# Mutating a minibinder against Replication factor A protein 3 from Zoopagomycota

Target sequence: MEKPTPRVNSGMLPQYTNTSVRLVGKVLQVQGTKAILEASDHGKVNIDLMPENNFGTQYVEVIGLVQDGRSIQEYSSCNLGDNFDLGNYNKLVELSQKYQGLFQ

Starting binder: SDQEIFETFLKKAEKLLKLLKKLKDMLESGKASKKELKKQLKKIKKEFKKVEGAHEEVEMMDEDNPDKKQARQLLKELKPIIDYYEEEVEEVN

Backbone model:
Amino acid sequence: MEKPTPRVNSGMLPQYTNTSVRLVGKVLQVQGTKAILEASDHGKVNIDLMPENNFGTQYVEVIGLVQDGRSIQEYSSCNLGDNFDLGNYNKLVELSQKYQGLFQ
Amino acid sequence: SDQEIFETFLKKAEKLLKLLKKLKDMLESGKASKKELKKQLKKIKKEFKKVEGAHEEVEMMDEDNPDKKQARQLLKELKPIIDYYEEEVEEVN
């Protein structure tokens, strides 16, 4: 059975260093191979982009490897549109974290 | 509203997760009888049907609403947890 990729916000990243995570955020800036997202807790997260990334909307979901507790090396992403509700998503993040022991 | 529909889905999922956590604790204690464990599993299965019902409301949203993807992902994660604990309960002597 495949284990689900954990959902995180920015404050949780240090716990997941060297682990793959799922993070949703608002794209604040893209410069070359780097991006900055505002996560669902409103903290900023640095993303190292894959060359074939497809960021095309204001809100994206990124799956990738947490590096040094504050950046993510992206390996896939999905566009979520321009009107995504980060507050509602943060409720999902907190719920999944509260019961993380069940998802193992 | 779509926001309220998604929040209702999350609330039912949380109730299901609370019931699953209780079953996990009952199993780990070693003090619950198989009859008590099966009774808790029955509550879990009943609540899962309510989560599925709330998910049907989410699926009625516009095709491009990203809440549908998030709900599908959570539902996909919940079913194997239920299956795992059903098997654990059946293996109790």
């Amino acid at each position: 059975m495949e284990k689900p990729t954990p959902r995180v916000n920015s404050g949780m990243l240090p716990q997941y260093t060297n682990t793959s995570v799922r993070l949703v955020g608002k794209v604040l800036q893209v410069q070359g191979t780097k991006a900055i997202l505002e996560a669902s807790d409103h903290g900023k997260v640095n993303i190292d982009l894959m060359p074939e990334n497809n960021f095309g909307t204001q809100y994206v979901e990124v799956i990738g490897l947490v590096q040094d507790g504050r950046s993510i090396q992206e390996y896939s992403s999905c566009n979520l549109g321009d009107n995504f509700d980060l507050g509602n998503y943060n409720k999902l993040v907190e719920l999944s974290q509260k019961y993380q022991g069940l998802f193992q | 509203s779509d926001q309220e529909i998604f929040e209702t889905f999350l609330k039912k999922a949380e109730k299901l997760l609370k019931l699953l956590k209780k079953l996990k604790d009952m199993l780990e204690s070693g003090k619950a009888s198989k009859k008590e464990l099966k009774k808790q599993l029955k509550k879990i299965k009943k609540e899962f049907k309510k989560v599925e019902g709330a998910h049907e409301e989410v699926e009625m949203m516009d095709e491009d609403n990203p809440d549908k993807k998030q709900a599908r992902q959570l539902l996909k994660e919940l079913k194997p947890i239920i299956d795992y604990y059903e098997e654990e309960v059946e293996e109790v002597n």

Every structure here, and every gain, loss or tie in binding, was computed rather than measured.

## Round 1: Gln73→Asp/Glu77→Phe

Gln73→Asp/Glu77→Phe likely made the binder much looser than the parent sequence, here the starting design. The binder's Glu77 had formed a salt bridge with target Arg7 while resting against Pro4 and Phe103. Phenylalanine kept the packing but not the charge. Asp73 paired with Arg7 instead, apparently without compensating, and binder Leu17 and Leu74 lost hold of Phe103.

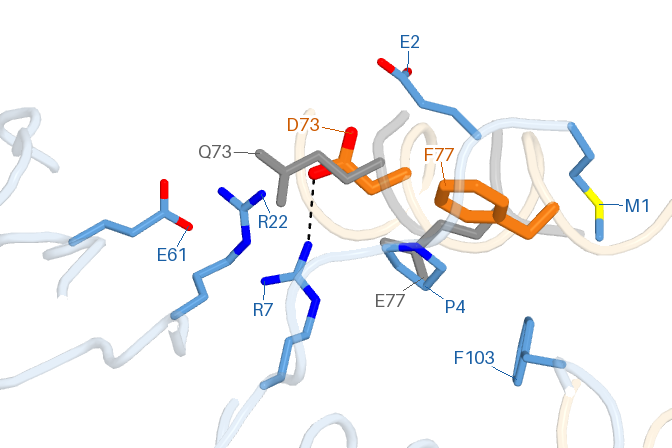
Glu77→Phe and Gln73→Asp near target Pro4, Arg7 and Phe103, with old side chains gray, new ones orange and target residues blue. These views use one predicted model apiece and draw its polar contacts as dashes; the description keeps to bonds found in a majority of the models.

## Round 2: Phe6→Tyr/Glu77→Lys

Basically, Phe6→Tyr/Glu77→Lys pushed predicted binding far downward. Tyr6 lay against target Asn88 as phenylalanine had. Lys77, however, put a positive charge beside the target's positive Arg7, so repulsion in place of attraction was the more plausible cause.

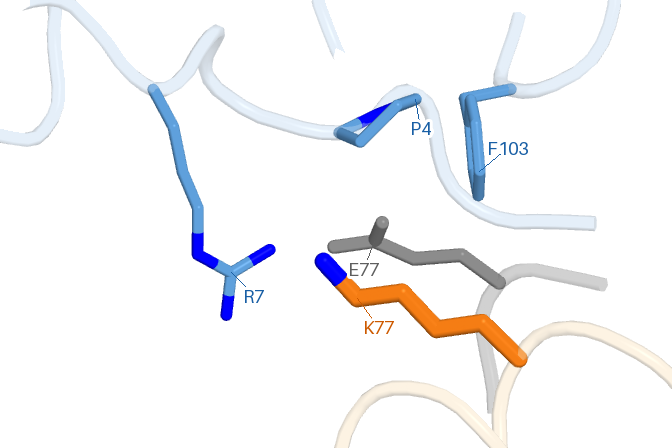
Glu77→Lys with target Pro4, Arg7 and Phe103.

## Round 3: Gln70→Met/Glu77→Ile

According to the prediction, the Gln70→Met/Glu77→Ile variant bound far worse than the parent sequence. Gln70 had hydrogen-bonded to target Glu61 and touched Phe84 and Tyr89, while Glu77 had paired with Arg7. Neither replacement could supply those polar interactions, but the variant could not be placed reliably, leaving its contacts unknown.

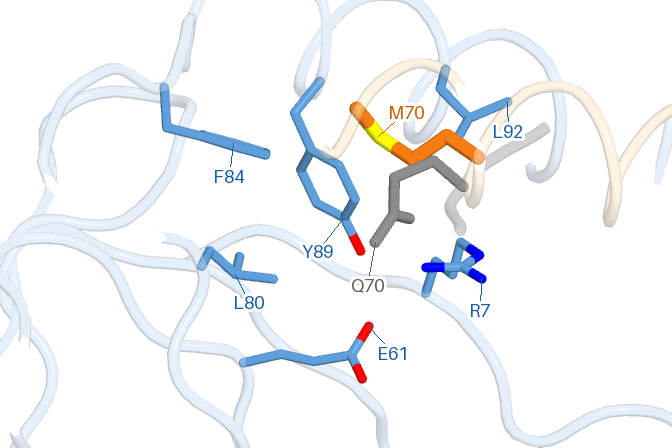
Gln70→Met with target Glu61, Phe84, Tyr89 and Leu92.

## Round 4: Lys18→Leu/Glu77→Tyr

For Lys18→Leu/Glu77→Tyr, the computed affinity was sharply down. Lys18 had leaned on target Tyr99, and tyrosine at binder position 77 removed the charge facing Arg7. With no dependable model of the complex, that missing charge was only a suspect.

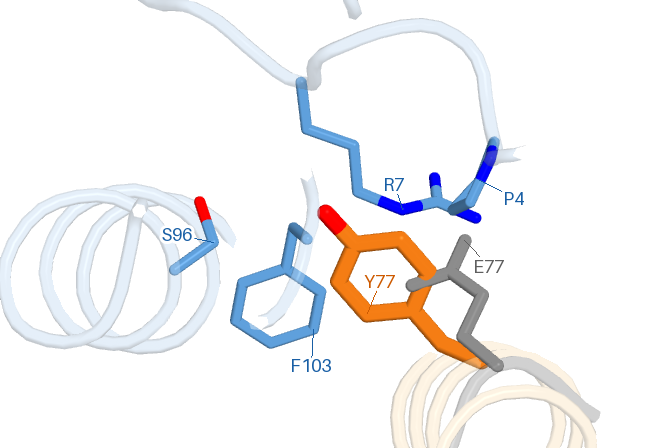
Glu77→Tyr with target Pro4, Arg7 and Phe103.

## Round 5: Gln70→Ile/Ile82→Val

Gln70→Ile/Ile82→Val likely made the binder tighter than the parent sequence. Ile70 gave up the hydrogen bond to target Glu61, kept Phe84 and Tyr89, and added contacts with Asn88 and Leu92. A branched hydrocarbon plausibly suited this largely nonpolar patch better than an amide. Binder position 82 made no lasting target contact before or after, though its contribution could not be separated. Both mutations were carried forward into the new parent sequence.

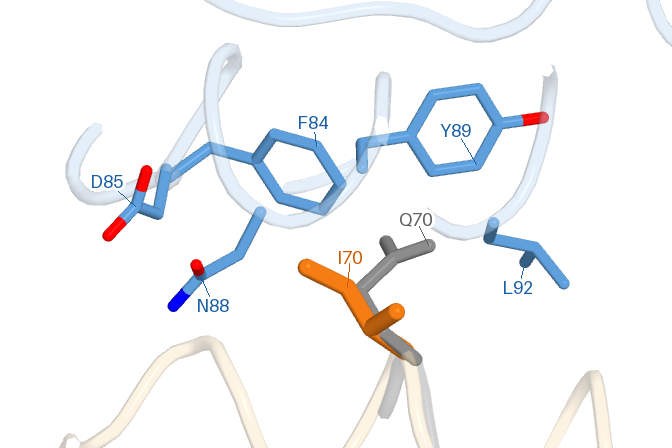
Gln70→Ile with target Phe84, Asn88, Tyr89 and Leu92, the old binder laid onto the new pose.

## Round 6: Leu78→Ile/Ile81→Ala

Leu78→Ile/Ile81→Ala left predicted binding essentially where it was. Binder position 78 only grazed target Phe103 with either side chain. Alanine at 81 surrendered most of isoleucine's packing against Leu102 and Phe103, which suggested that this packing was dispensable. The parent sequence was retained.

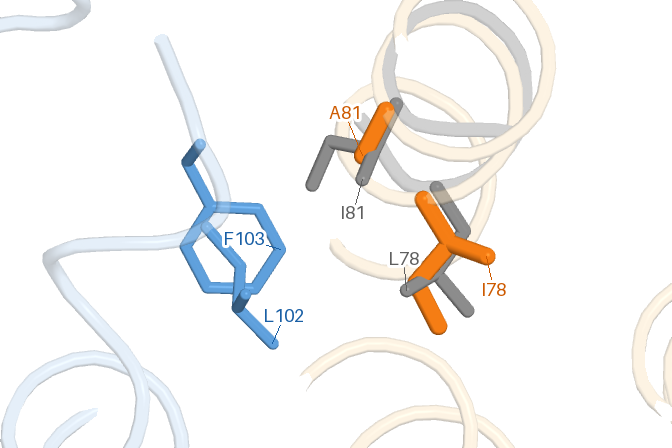
Ile81→Ala and Leu78→Ile with target Leu102 and Phe103.

## Round 7: Glu14→Tyr/Pro66→Met

The Glu14→Tyr/Pro66→Met variant was predicted to bind far worse than the parent sequence. Glu14 had touched target Leu95, paired with Lys98 and hydrogen-bonded to Tyr99, while Pro66 had sat against Asn83 and Phe84. The larger replacements may have fitted poorly, but no trustworthy pose emerged to show it.

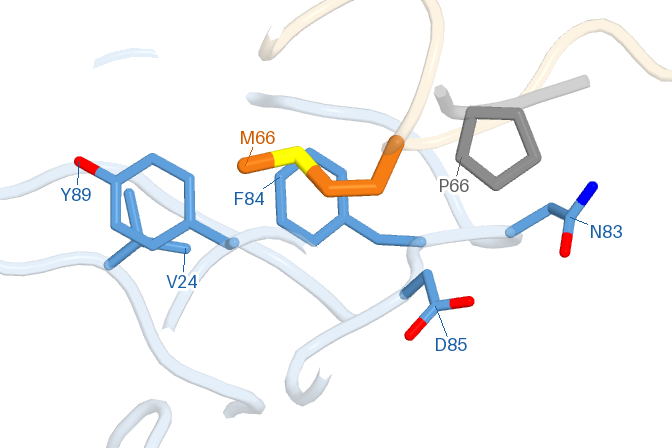
Pro66→Met with target Asn83, Phe84 and Asp85, the variant laid onto the earlier design's pose.

## Round 8: Leu17→Thr/Glu77→Tyr

Computed affinity fell steeply with Leu17→Thr/Glu77→Tyr. Leu17 had nestled among target Leu95, Tyr99, Leu102 and Phe103, a hydrophobic cluster that small, polar threonine would be expected to fill badly. Yet Tyr77 also removed Arg7's charged partner, and the variant's placement was too uncertain to apportion blame.

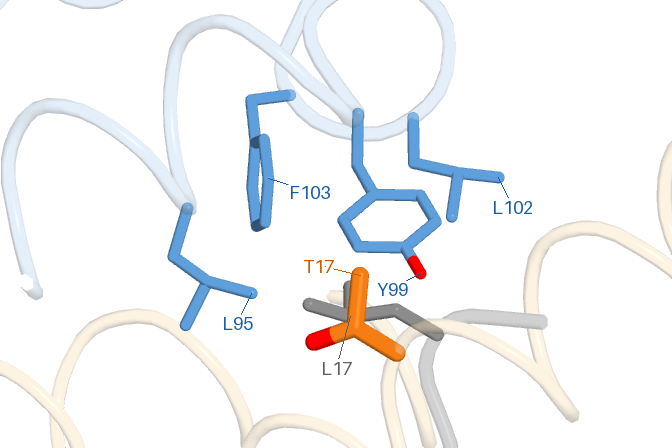
Leu17→Thr with target Leu95, Tyr99, Leu102 and Phe103.

## Round 9: Leu17→Ile/Tyr85→Phe

Leu17→Ile/Tyr85→Phe likely made the binder neither tighter nor looser, so the parent sequence stayed. Ile17 lost target Leu102 but still met Leu95, Tyr99 and Phe103. The binder's Phe85 touched Leu102 just as tyrosine had. Both swaps preserved nonpolar bulk, which probably explained the tolerance.

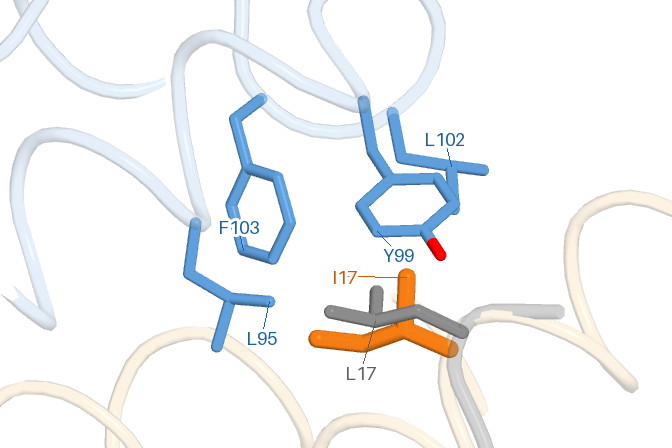
Leu17→Ile with target Leu95, Tyr99, Leu102 and Phe103.

## Round 10: Glu14→Ala/Glu77→Pro

Glu14→Ala/Glu77→Pro pushed predicted binding downward. Ala14 kept target Leu95 but lost the polar links to Lys98 and Tyr99. Pro77 still touched Phe103 but could not pair with Arg7. Proline also lacks the backbone NH that helices use for hydrogen bonding, so strain may have added to the cost.

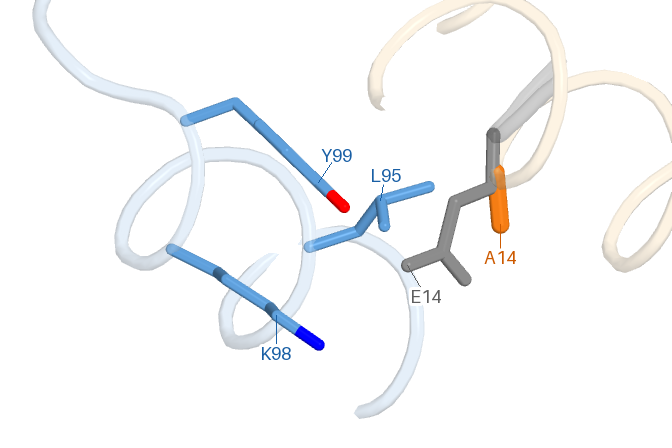
Glu14→Ala with target Leu95, Lys98 and Tyr99.

## Round 11: Gln3→Asn/Asp64→Thr

According to the prediction, the Gln3→Asn/Asp64→Thr variant bound about as well as the parent sequence, which was kept. Binder position 3 switched its hydrogen bond from target Asn88 to Asp85, and loop position 64 lost a backbone hydrogen bond to Asn83. The binder's Glu14 also lost its polar links to Lys98 and Tyr99. These bonds therefore seemed exchangeable.

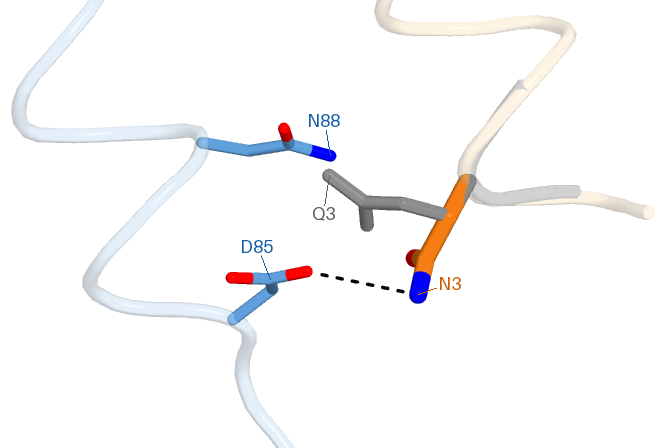
Gln3→Asn with target Asp85 and Asn88, the old binder laid onto the new pose.

## Round 12: Phe6→Asp/Ile81→Tyr

Phe6→Asp/Ile81→Tyr brought a large drop in computed affinity. Short, charged Asp6 abandoned the contact that phenylalanine had made with target Asn88. Tyr81 kept Phe103 but traded Leu102 for Met1 and Pro4. Either the missing ring at binder position 6 or the added bulk at 81 could have been responsible.

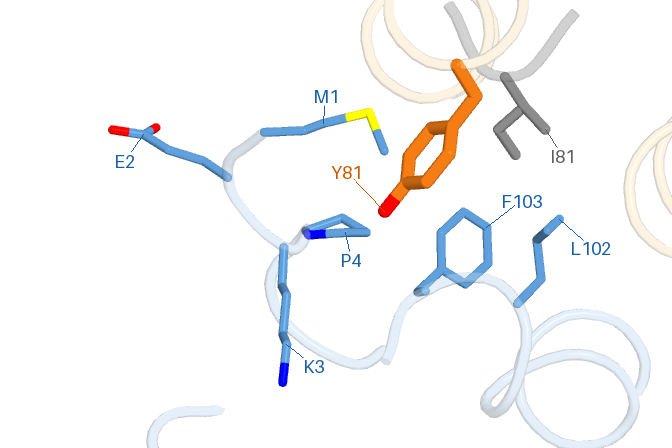
Ile81→Tyr with target Met1, Pro4, Leu102 and Phe103.

## Round 13: Pro66→Ala/Glu77→Ser

Pro66→Ala/Glu77→Ser likely made the binder looser than the parent sequence. Ala66 retained target Phe84 but not Asn83. Ser77 retained Phe103 but lost the salt bridge to Arg7. With little else changing, this again suggested that the charge mattered, although alanine may have shared the blame.

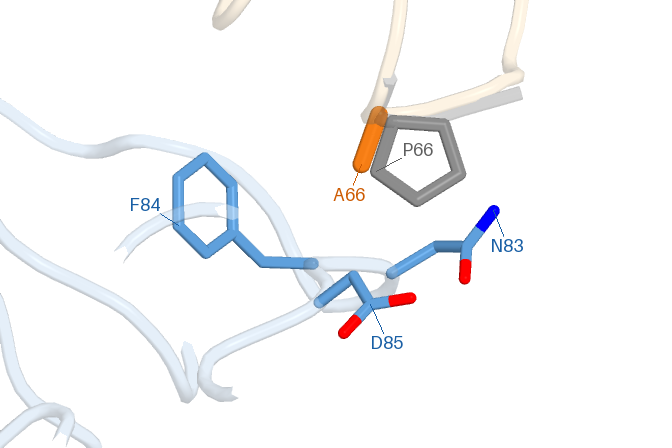
Pro66→Ala with target Asn83, Phe84 and Asp85.

## Round 14: Gln73→Asn/Ile81→Ala

Basically, Gln73→Asn/Ile81→Ala pushed predicted binding upward. Gln73 had hydrogen-bonded to target Arg7, whereas the shorter Asn73 only brushed Arg7, Arg22 and Glu61. Ala81 largely withdrew from Leu102 and Phe103. The pose shifted, bringing binder Leu10 onto target Leu92 and binder Lys21 onto Tyr99.

The mutated residues' own contacts did not explain the gain, though smaller side chains may have let the helices settle better. Ala81 had been part of a neutral pair in round 6, which hinted at Asn73 or the combination. Both mutations joined the parent sequence.

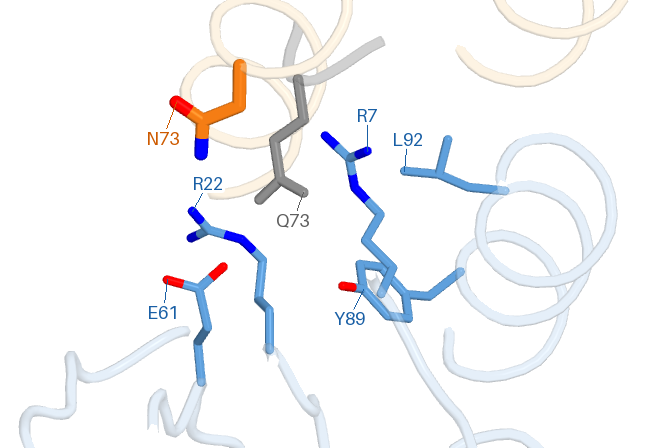
Gln73→Asn with target Arg7, Arg22 and Glu61.

## Round 15: Leu17→Gln/Pro80→Leu

The Leu17→Gln/Pro80→Leu variant was predicted to bind far worse than the parent sequence. Gln17 kept target Leu95 and Tyr99 and reached Lys98, but left Leu102 and Phe103. Binder position 80 scarcely met the target either way. A polar group in the hydrophobic cluster was the likelier problem, consistent with the threonine and isoleucine variants.

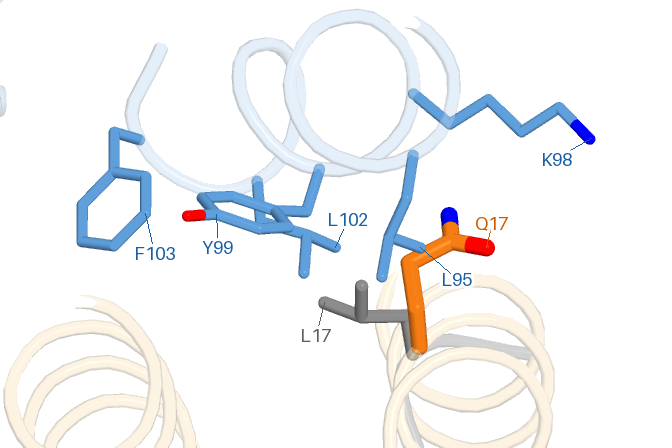
Leu17→Gln with target Leu95, Lys98, Tyr99, Leu102 and Phe103.

## Round 16: Glu7→Leu/Ala81→Ile

Computed affinity stayed about level with Glu7→Leu/Ala81→Ile, and the parent sequence was unchanged. The binder's Leu7 kept target Asn88 but lost glutamate's salt bridge to Lys91, while Ile81 restored packing on Leu102 and Phe103. The effects may have cancelled, or neither interaction mattered much.

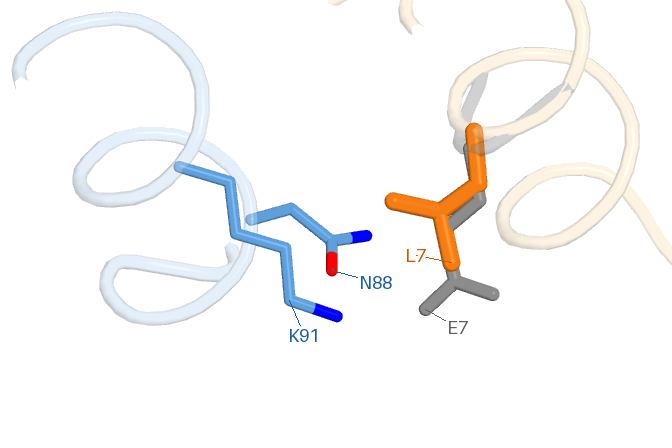
Glu7→Leu with target Asn88 and Lys91.

## Round 17: Leu20→Tyr/Ile70→Leu

Leu20→Tyr/Ile70→Leu likely made the binder much looser than the parent sequence. Leu70 met target Phe84 and Tyr89 as isoleucine had, and Tyr20, like leucine, only skimmed Leu102. Elsewhere, binder Lys21 lost Tyr99 and binder Tyr85 lost Leu102. The contacts offered no clear explanation for so large a fall.

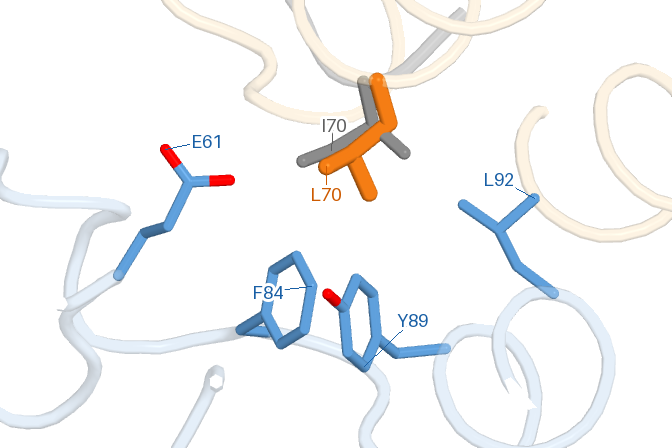
Ile70→Leu with target Phe84, Tyr89 and Leu92.

## Round 18: Ala13→Lys/Asn73→Glu

Ala13→Lys/Asn73→Glu drove predicted binding far downward. Lys13 gained packing on target Leu95, and Glu73 formed salt bridges with Arg7 and Arg22. However, Glu73 also approached the target's negative Glu61, and binder Glu77 lost both Arg7 and Phe103. The new acid may have competed for Arg7, so the added salt bridges need not have been a net benefit.

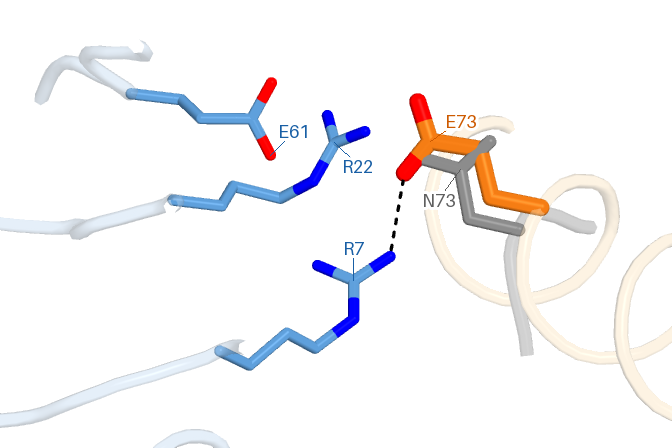
Asn73→Glu with target Arg7, Arg22 and Glu61.

## Round 19: Lys24→Glu/Ile70→Phe

According to the prediction, the Lys24→Glu/Ile70→Phe variant bound far worse than the parent sequence. Lys24 had rested on target Leu102, and Ile70 on Phe84 and Tyr89. Phenylalanine may have crowded that patch, but without a credible pose the charge reversal at binder position 24 could not be excluded.

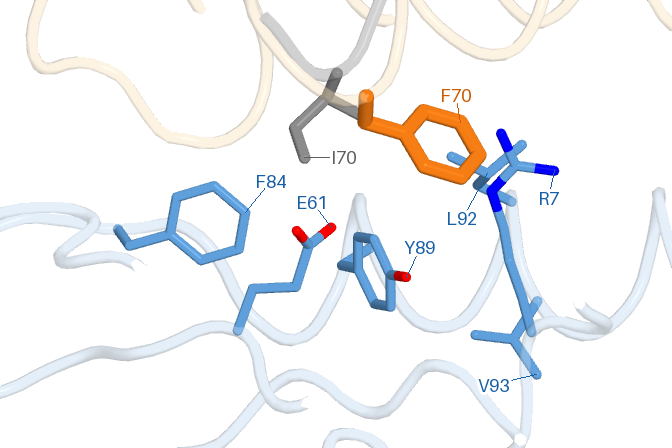
Ile70→Phe with target Phe84, Tyr89 and Leu92, the variant laid onto the earlier design's pose.

## The final design

The best design overall came from round 14 and carried Gln70→Ile/Gln73→Asn/Ile81→Ala/Ile82→Val. It was predicted to bind better than the starting design, with a confidently modelled interface formed by its first and third helices.

Final binder: SDQEIFETFLKKAEKLLKLLKKLKDMLESGKASKKELKKQLKKIKKEFKKVEGAHEEVEMMDEDNPDKKIARNLLKELKPAVDYYEEEVEEVN

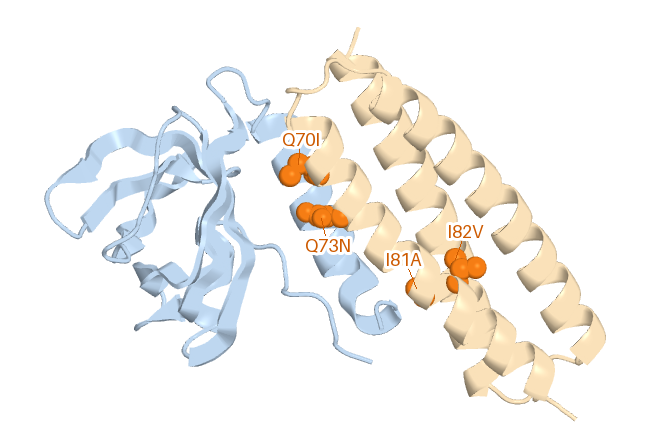
The whole final complex, with the target pale blue, the binder pale orange and side chains that differ from the start as orange spheres.

## What this target wants from a binder

The predictions favored nonpolar packing together with a well-placed acid. Binder position 17 suited leucine or isoleucine against target Leu95, Tyr99 and Phe103, with leucine also reaching Leu102. Position 70 did best with isoleucine against target Phe84 and Tyr89, and position 77 with glutamate facing target Arg7. Every variant replacing Glu77 was predicted to bind worse, although each carried a second mutation.

Around these, the predictions favored a short, neutral side chain at binder position 73 and accepted alanine or isoleucine at 81. In the final model, binder Phe6, Leu10, Pro66, Leu74 and Tyr85 added packing, and Lys69 paired with target Glu61. Polar contacts from binder positions 3, 7 and 64 appeared more negotiable.

The predictions argued against polar residues at binder position 17, acids at 73, loss of the acid at 77 and, more tentatively, aromatic bulk at 70 or 81. Because mutations always came in pairs, these preferences remained inferences, firmest where several rounds agreed.